# Side-chain changes in a minibinder against DNA gyrase

The binder covered a stretch of strands and loops on DNA gyrase from Actinomycetota, a surface where aromatic and aliphatic side chains lay among arginines and exposed backbone groups. The binder itself had 68 residues and three helices.

Target sequence, possibly a single domain: MEERKNVYLSLHKSFVREGIEYTDRATGEARTFNSATLPKGTVVDGMDVGGYEFSPMFVNESRFKGADFRDIPLLANREVWLRKTVMGPDGQPELDEDGRTVKDTVKVMPAQLKEAVDAGRSRYLAERAEHARQASRAAEHEAPRAQRSVER

Starting binder: SKEDERFARYISEARSAAKDIYDDKEEQKDFMGNRLGQTAIGYAKSEDAKERFSRMIDEALEEVDRER

Predicted starting complex, target first:
Amino acid sequence: MEERKNVYLSLHKSFVREGIEYTDRATGEARTFNSATLPKGTVVDGMDVGGYEFSPMFVNESRFKGADFRDIPLLANREVWLRKTVMGPDGQPELDEDGRTVKDTVKVMPAQLKEAVDAGRSRYLAERAEHARQASRAAEHEAPRAQRSVER
Amino acid sequence: SKEDERFARYISEARSAAKDIYDDKEEQKDFMGNRLGQTAIGYAKSEDAKERFSRMIDEALEEVDRER
């Protein structure tokens, strides 16, 4: 178990929406908040929490991973509450008795979440590297090599 | 204390923001908990303060449950 210090979660910027506007009803001022979504393949205690989200207040450009990544500081001893909209069999959000969307909530400790995100990223990158080797082998016999960037 | 009074104001601000952003009480609590946890990181001057602020957050979330 980590000591009582901060945990820093790193996510590619495509998983972080910053500057989401809302109106402060008391003052009429426009204000903002952020949303972060967990990548598919983020596994905590055997459960893939991909698509679950939370609203971080602080989102920083990653000094180590660069401008395409965001670092999110988390309080080590406080659970992060992840939410995901429950989808009905018709593909529409499921509604409760009050007509509100039903959410599934998963609570995770920051160290667990960070480990799961980092491990998921490592697996994703390893799979991409293997796919690229296979595509290069095939391209030697048929077509020019294709390149693309797939962000996670 | 001055620290606690300032953090209580952050709690009040987070509560207000949660109500402005979400209609659903559970979503409001999720928003508050995550936001205030990060605020405690930036504001607390000691590990004891982080723990104290975390308890203040829990109390605030319980009050959301009691609201009608």
């Amino acid at each position: 178990m980590e000591e009582r210090k901060n945990v820093y979660l790193s996510l590619h910027k495509s998983f972080v929406r910053e500057g989401i506007e809302y109106t402060d009803r008391a003052t009429g001022e426009a204000r903002t908040f952020n949303s972060a979504t967990l990548p598919k393949g983020t596994v905590v205690d055997g459960m893939d929490v991909g698509g679950y989200e939370f609203s971080p207040m602080f989102v920083n450009e990653s000094r180590f991973k660069g401008a395409d990544f965001r670092d999110i500081p988390l309080l080590a001893n406080r659970e992060v509450w992840l939410r995901k909209t429950v989808m009905g069999p018709d593909g529409q959000p499921e509604l409760d008795e009050d007509g509100r969307t039903v959410k599934d909530t998963v609570k995770v400790m920051p160290a667990q979440l960070k480990e799961a995100v980092d491990a998921g990223r490592s697996r994703y990158l390893a799979e991409r590297a293997e796919h690229a080797r296979q595509a290069s082998r095939a391209a030697e016999h048929e077509a020019p090599r294709a390149q693309r960037s797939v962000e996670r | 204390s001055k620290e606690d009074e300032r953090f209580a104001r952050y709690i009040s601000e987070a509560r207000s923001a949660a109500k402005d952003i979400y209609d659903d009480k559970e979503e409001q609590k999720d928003f508050m908990g995550n936001r205030l946890g990060q605020t405690a990181i930036g504001y607390a001057k000691s590990e004891d303060a982080k723990e104290r602020f975390s308890r203040m957050i829990d109390e605030a979330l319980e009050e959301v449950d009691r609201e009608r």

All structures, and every rise or fall in binding, were computed predictions that no measurement checked. Each step was made on the running best, initially the starting binder, and compared with it.

1. Isoleucine was put in place of Ala17, which rested against target Tyr22 from helix 1. Predicted binding was reduced. The variant could not be placed reliably on the target, but a branched side chain may have been too bulky beside the ring.

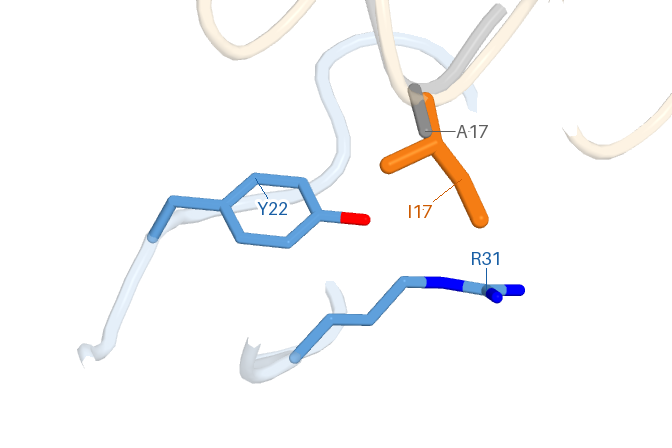
Isoleucine (orange) in place of Ala17 (gray), with target Tyr22 and Arg31 (blue). Each close-up shows one of several predicted models, with close polar atoms joined by dashes; some don't hold up in repeat predictions, and the text doesn't count them.

2. This step put leucine in place of Asp30, tyrosine in place of Gln38, asparagine in place of Glu47 and glutamate in place of Ile57. Asp30 had touched target Trp81 and Arg83, Glu47 target Arg4, and Ile57 target Arg78. Gln38 had hydrogen-bonded to the target backbone at Met57, Phe58 and Pro73. The variant was far less likely to bind, by the model. Its position was uncertain, and no single change could be blamed.

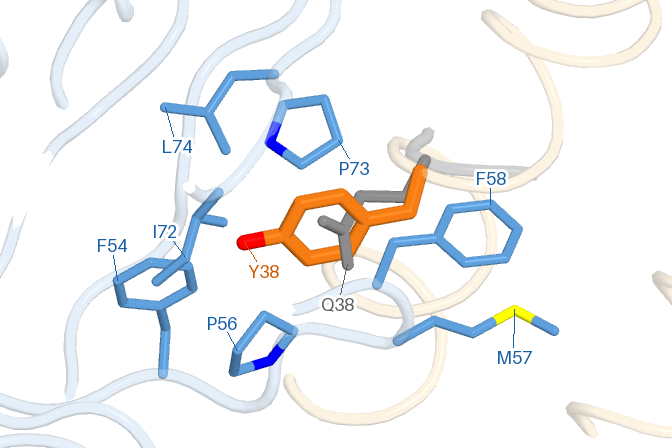
Tyrosine in place of Gln38, overlaid on the earlier pose near target Met57, Phe58 and Pro73.

3. Tryptophan went in place of both Asp20 and Glu51, tyrosine in place of Glu27, and glycine in place of Lys50. Asp20 had met target Tyr22, Asp24 and Arg25, Glu27 target Lys103, and Lys50 target Asn6 and Leu75; Glu51 had no regular partner. Predicted binding was greatly reduced, leaving no dependable structure. Lost hydrogen bonds, added bulk or a helix loosened by glycine could each have contributed.

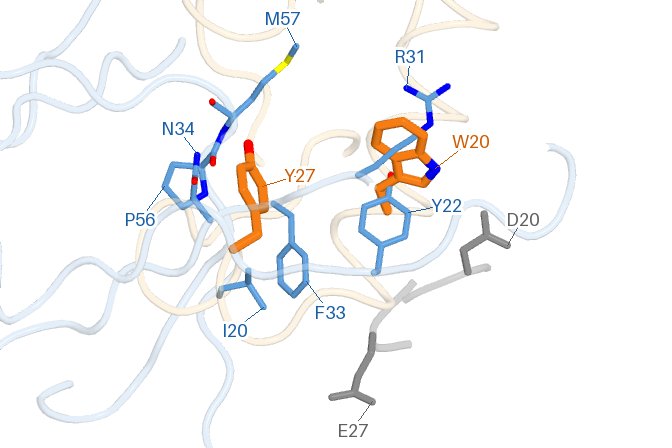
Tryptophan in place of Asp20 and tyrosine in place of Glu27, overlaid on the earlier pose near target Tyr22 and Phe33.

4. Alanine was tried in place of Asp58, the helix 3 residue that formed a salt bridge with target Arg78. The change was predicted to destabilize the complex. The new geometry was unclear, but loss of the charge pair was the likely cause.

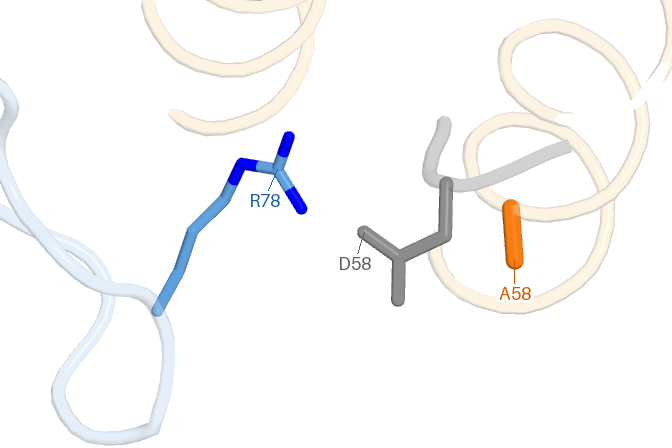
Alanine in place of Asp58, with target Arg78.

5. Serine went in place of Gln38, which reached from helix 2 to the target backbone at Met57, Phe58 and Pro73. By the model, this variant was less likely to bind. Its contacts were unresolved; serine was probably too short to reproduce the amide's hydrogen bonds.

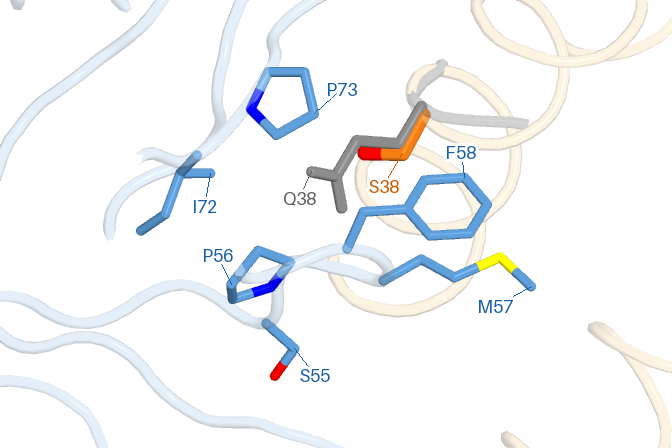
Serine in place of Gln38, with target Met57, Phe58 and Pro73.

6. Tryptophan in place of Ala17 came with glutamate in place of Asp20, threonine in place of Asp30 and leucine in place of Thr39. Ala17 and Asp20 had shared target Tyr22, Asp30 had lain against target Trp81 and Arg83, and Thr39 had grazed target Met57 and Phe58. Predicted binding was sharply reduced, with no clear placement. Crowding at position 17 would fit step 1, although that change was not isolated here.

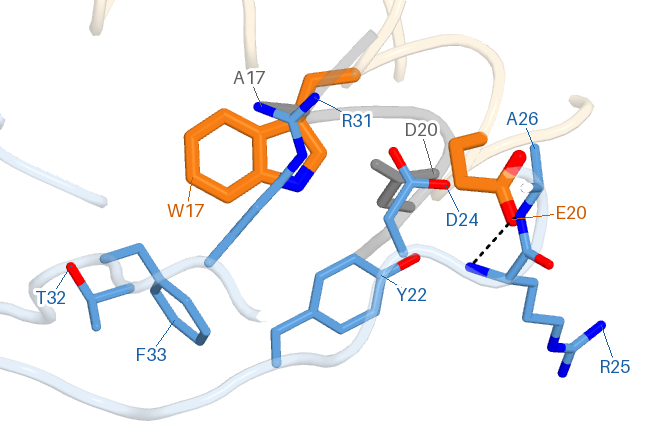
Glutamate in place of Asp20 and tryptophan in place of Ala17, with target Tyr22, Asp24 and Arg25.

7. Tryptophan was put in place of Ser54, which hydrogen-bonded to target Arg78 through both side chain and backbone. This was predicted to destabilize the complex severely. No trustworthy arrangement emerged, but the large ring plausibly obstructed the arginine while removing its hydroxyl partner.

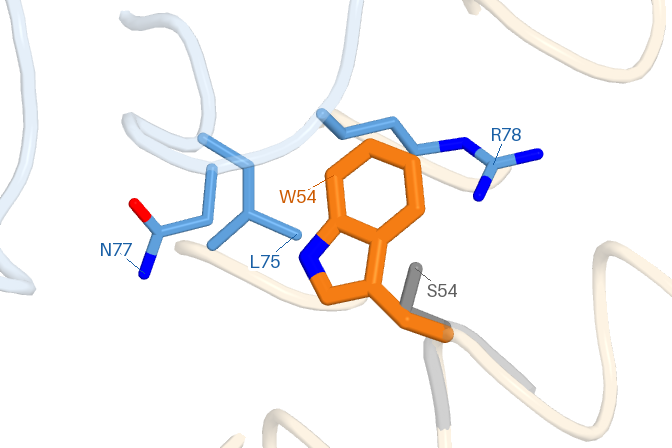
Tryptophan in place of Ser54, overlaid on the earlier pose near target Leu75 and Arg78.

8. Methionine went in place of Gln38, which lay along target Pro56, Met57 and Phe58 and bonded to the backbone there. Predicted binding was reduced, and the contacts could not be assigned. Methionine has roughly glutamine's reach but no amide, suggesting that filling the space was insufficient.

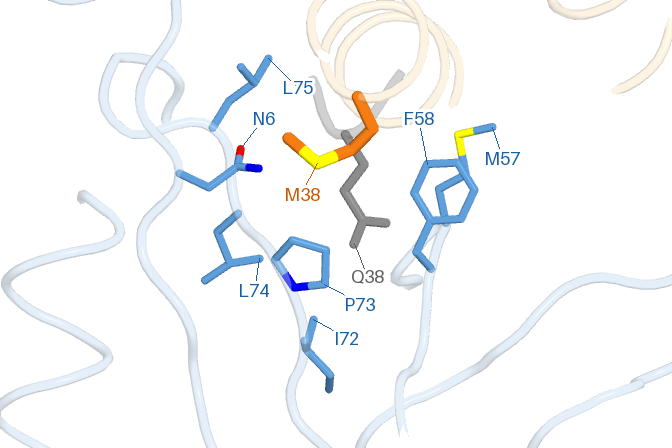
Methionine in place of Gln38, with target Met57, Phe58 and Pro73.

9. Glutamate was tried in place of the binder's Tyr22, a loop residue in faint contact with target Phe33, Ser55 and Arg83. The model rated the variant less likely to bind and could not position it with confidence. Such light contacts did not explain the result.

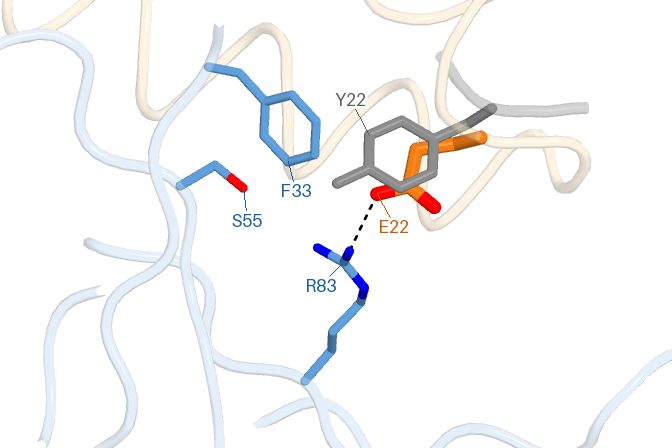
Glutamate in place of binder Tyr22, with target Phe33, Ser55 and Arg83.

10. In the same loop, glutamate went in place of the binder's Asp24, which had no consistent target contact. Predicted binding was essentially unchanged, and the change was not kept. Glu24 reached target Arg100 and hydrogen-bonded to the backbone of target Thr101, but binder Asn34 lost its bond to the backbone of target Trp81, perhaps cancelling the gain.

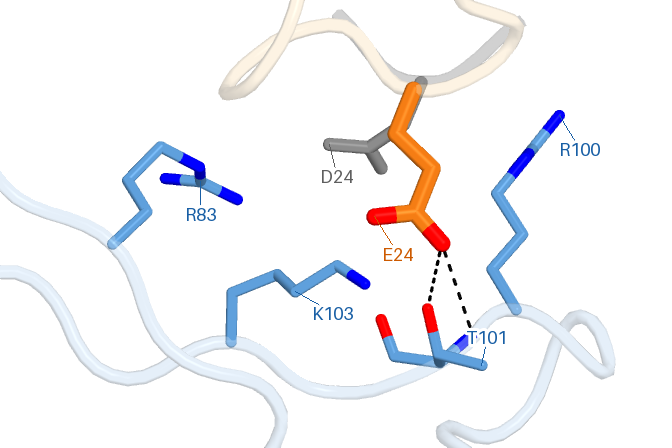
Glutamate in place of binder Asp24, with target Arg100 and Thr101.

11. Phenylalanine was put in place of Asp58, the charged partner of target Arg78. The variant was much less likely to bind, by the model, and had no settled position. Like alanine, phenylalanine cannot form the salt bridge, and its bulk may have added to the penalty.

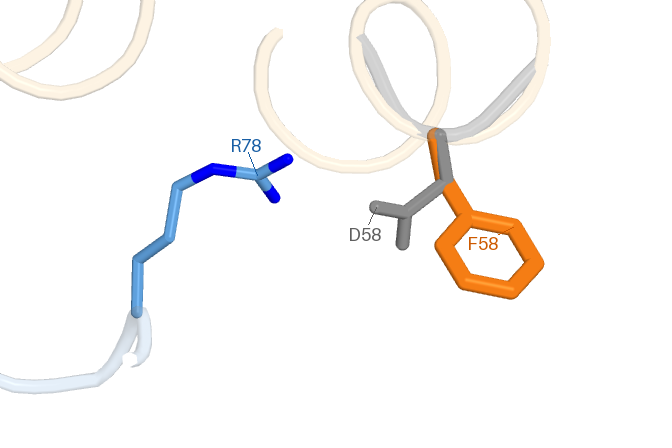
Phenylalanine in place of Asp58, overlaid on the earlier pose near target Arg78.

12. Glutamate went in place of Ser54, a hydrogen-bond partner of target Arg78. Predicted binding was reduced despite the complementary charge. The structure was uncertain, but together with step 7 the result suggested that this position needed a small side chain.

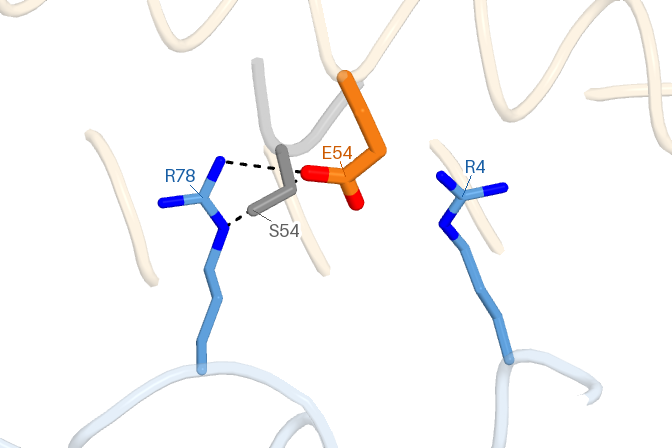
Glutamate in place of Ser54, with target Arg4 and Arg78.

13. Valine was put in place of Asp30, which faced target Trp81 and Arg83 from helix 2. The change was predicted to stabilize the complex, and this variant became the running best. Val30 kept the same neighbours, although binder Glu27 stopped packing against target Lys103. A nonpolar side chain probably suited the tryptophan ring and the arginine's hydrocarbon stem better than a carboxylate, which is costly to shield from water.

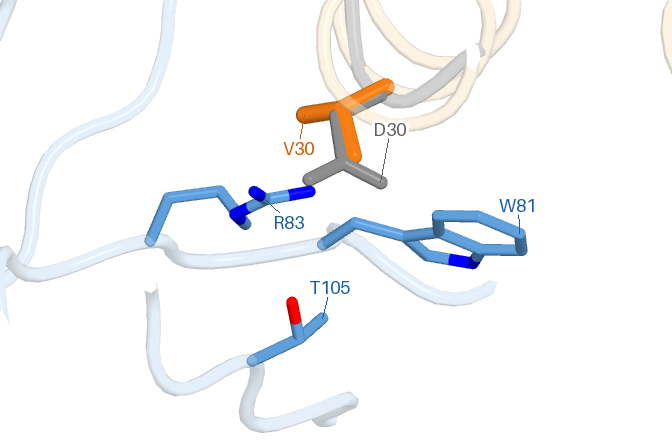
Valine in place of Asp30, with target Trp81 and Arg83.

14. One helical turn along, asparagine went in place of Gly33, which only brushed target Arg78. Predicted binding was greatly improved, and the change was carried forward. Asn33 hydrogen-bonded to target Arg78 and the backbone of target Glu79, and lay against target Trp81. Binder Leu61 also met that ring, while binder Glu27 regained its packing against target Lys103 but lost a salt bridge to it. The amide probably satisfied available polar groups, and replacing glycine may also have steadied the helix.

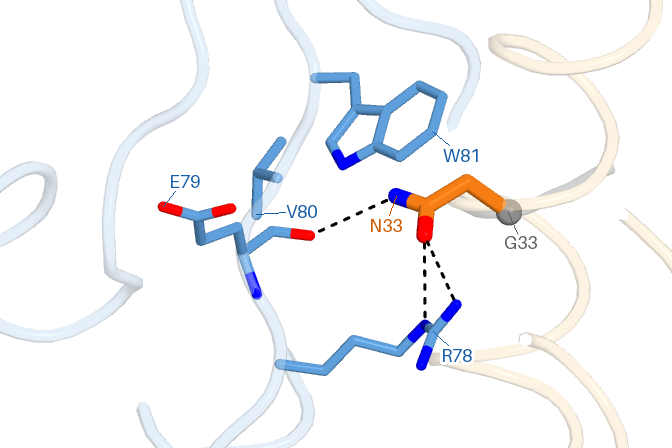
Asparagine in place of Gly33, with target Arg78, Glu79 and Trp81.

15. This step combined tyrosine in place of Lys19, asparagine in place of Gln38, lysine in place of Gly42 and valine in place of Tyr43. Lys19 had skimmed target Arg25 and Gly42 target Phe58; Gln38 had bonded to the target backbone, and Tyr43 had no lasting contact. The variant was more likely to bind, by the model, and became the running best. Asn38 preserved the backbone hydrogen bonds and Lys42 lay against target Phe58, while Tyr19 and Val43 made little or no contact. Elsewhere, binder Tyr10 met target Met57, binder Asn34 met target Phe54, and binder Glu27 recovered its salt bridge with target Lys103. The gain could not be assigned to any one change.

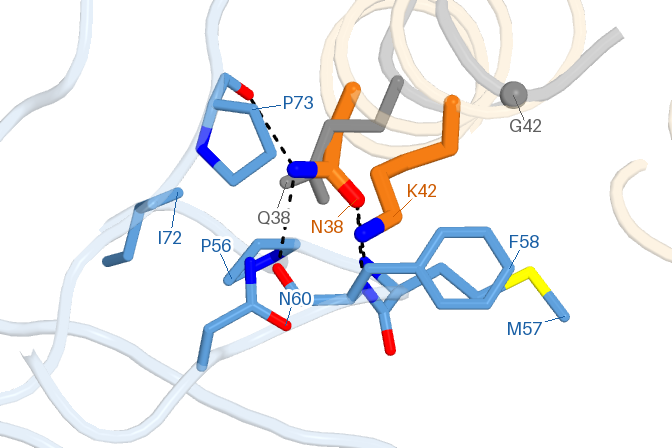
Asparagine in place of Gln38 and lysine in place of Gly42, with target Met57, Phe58 and Pro73.

16. Leucine was tried in place of Asn38, whose amide bonded to the target backbone at Met57, Phe58 and Pro73. The change was predicted to destabilize the complex greatly. Leu38 nestled among target Pro56, Met57, Pro73 and Leu74 without those bonds. Packing was also lost between binder Asn34 and target Phe54, and between binder Thr39 and target Phe58. Because leucine resembles asparagine in shape, the missing amide was the likely cause.

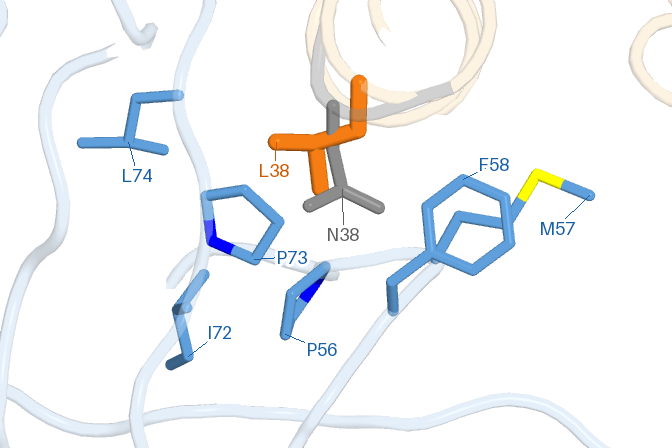
Leucine in place of Asn38, with target Pro56, Met57, Pro73 and Leu74.

17. Aspartate went in place of Glu27, methionine in place of both Asn33 and Arg35, and glutamine in place of Ala40. Glu27 had paired with target Arg83 and Lys103, and Asn33 had engaged target Arg78, Glu79 and Trp81. Arg35 had touched target Met57, and Ala40 had grazed target Leu75. Predicted binding was heavily reduced, with no reliable placement. Losing the Asn33 hydrogen bonds may have mattered, but the changes could not be separated.

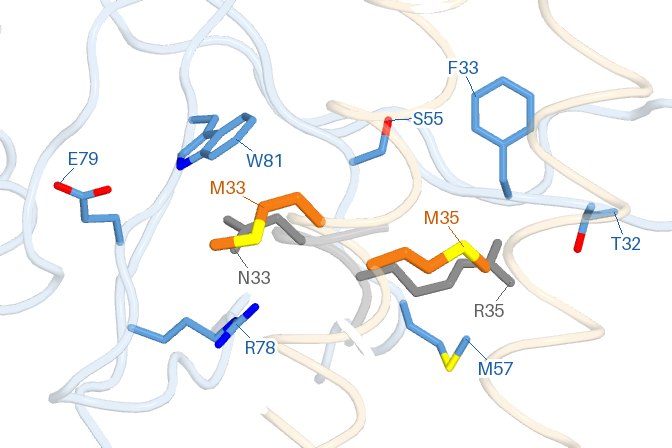
Methionine in place of Asn33 and Arg35, with target Met57, Arg78, Glu79 and Trp81.

18. Glutamate was put in place of Asp20, which touched target Tyr22, sat near the like charge of target Asp24 and bonded to the backbone of target Arg25. Predicted binding was about the same, so Asp20 stayed. Glu20 traded the backbone bond for a salt bridge with that arginine, while binder Asp23 lost its own bridge to it, apparently an even exchange.

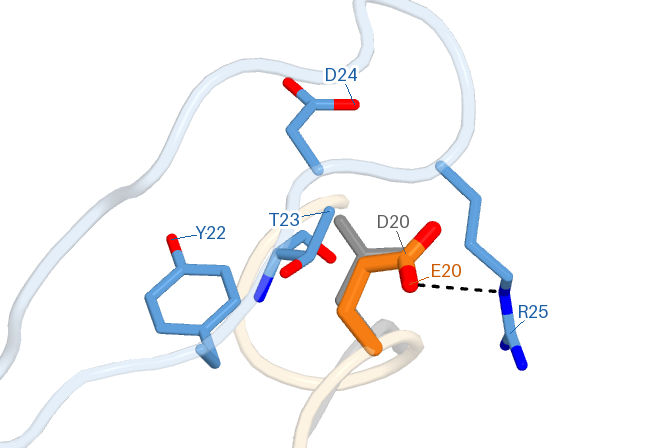
Glutamate in place of Asp20, with target Tyr22, Asp24 and Arg25.

19. Isoleucine went in place of Thr39, which leaned on target Phe58. The variant was about as likely to bind, by the model, and was not adopted. Ile39 touched target Met57 as well, but the extra nonpolar contact seemed to add little.

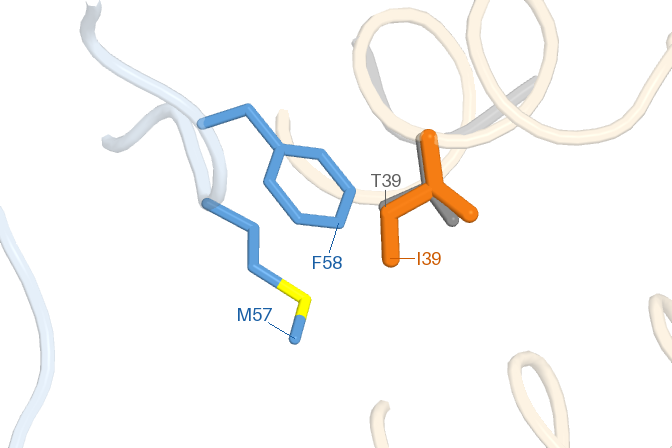
Isoleucine in place of Thr39, with target Met57 and Phe58.

The best design overall came from step 15. It carried Tyr19, Val30, Asn33, Asn38, Lys42 and Val43, and its predicted binding was greatly improved over the start, with a confidently modelled interface.

Final binder: SKEDERFARYISEARSAAYDIYDDKEEQKVFMNNRLGNTAIKVAKSEDAKERFSRMIDEALEEVDRER

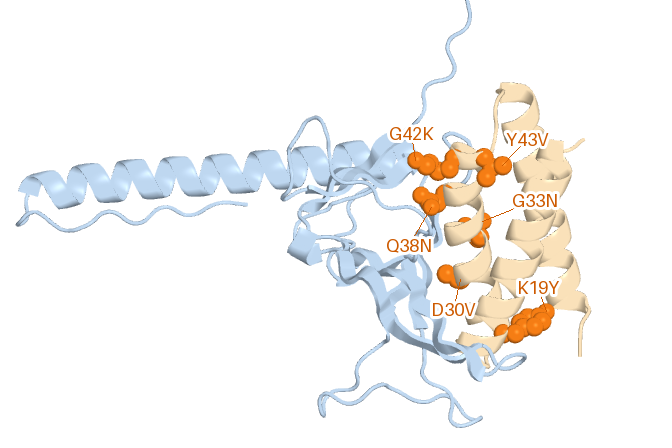
The final complex, with the target pale blue, the binder pale orange and side chains that differ from the start as orange spheres.

The predictions favored a binder whose helix 2 combined hydrogen bonding with compact packing. They favored an amide at position 38 for the target backbone at Met57, Phe58 and Pro73, asparagine at 33 for target Arg78 and Glu79, and valine at 30 against target Trp81. On helix 3, a small serine at 54 and an acidic residue at 58 suited target Arg78, while on helix 1 alanine at 17 suited target Tyr22. Glutamate at binder position 20 or 24 and isoleucine at 39 were tolerated without benefit. The predictions disfavored losing the amide at 38, enlarging 17 or 54, removing the charge at 58, and putting glutamate in place of the binder's Tyr22.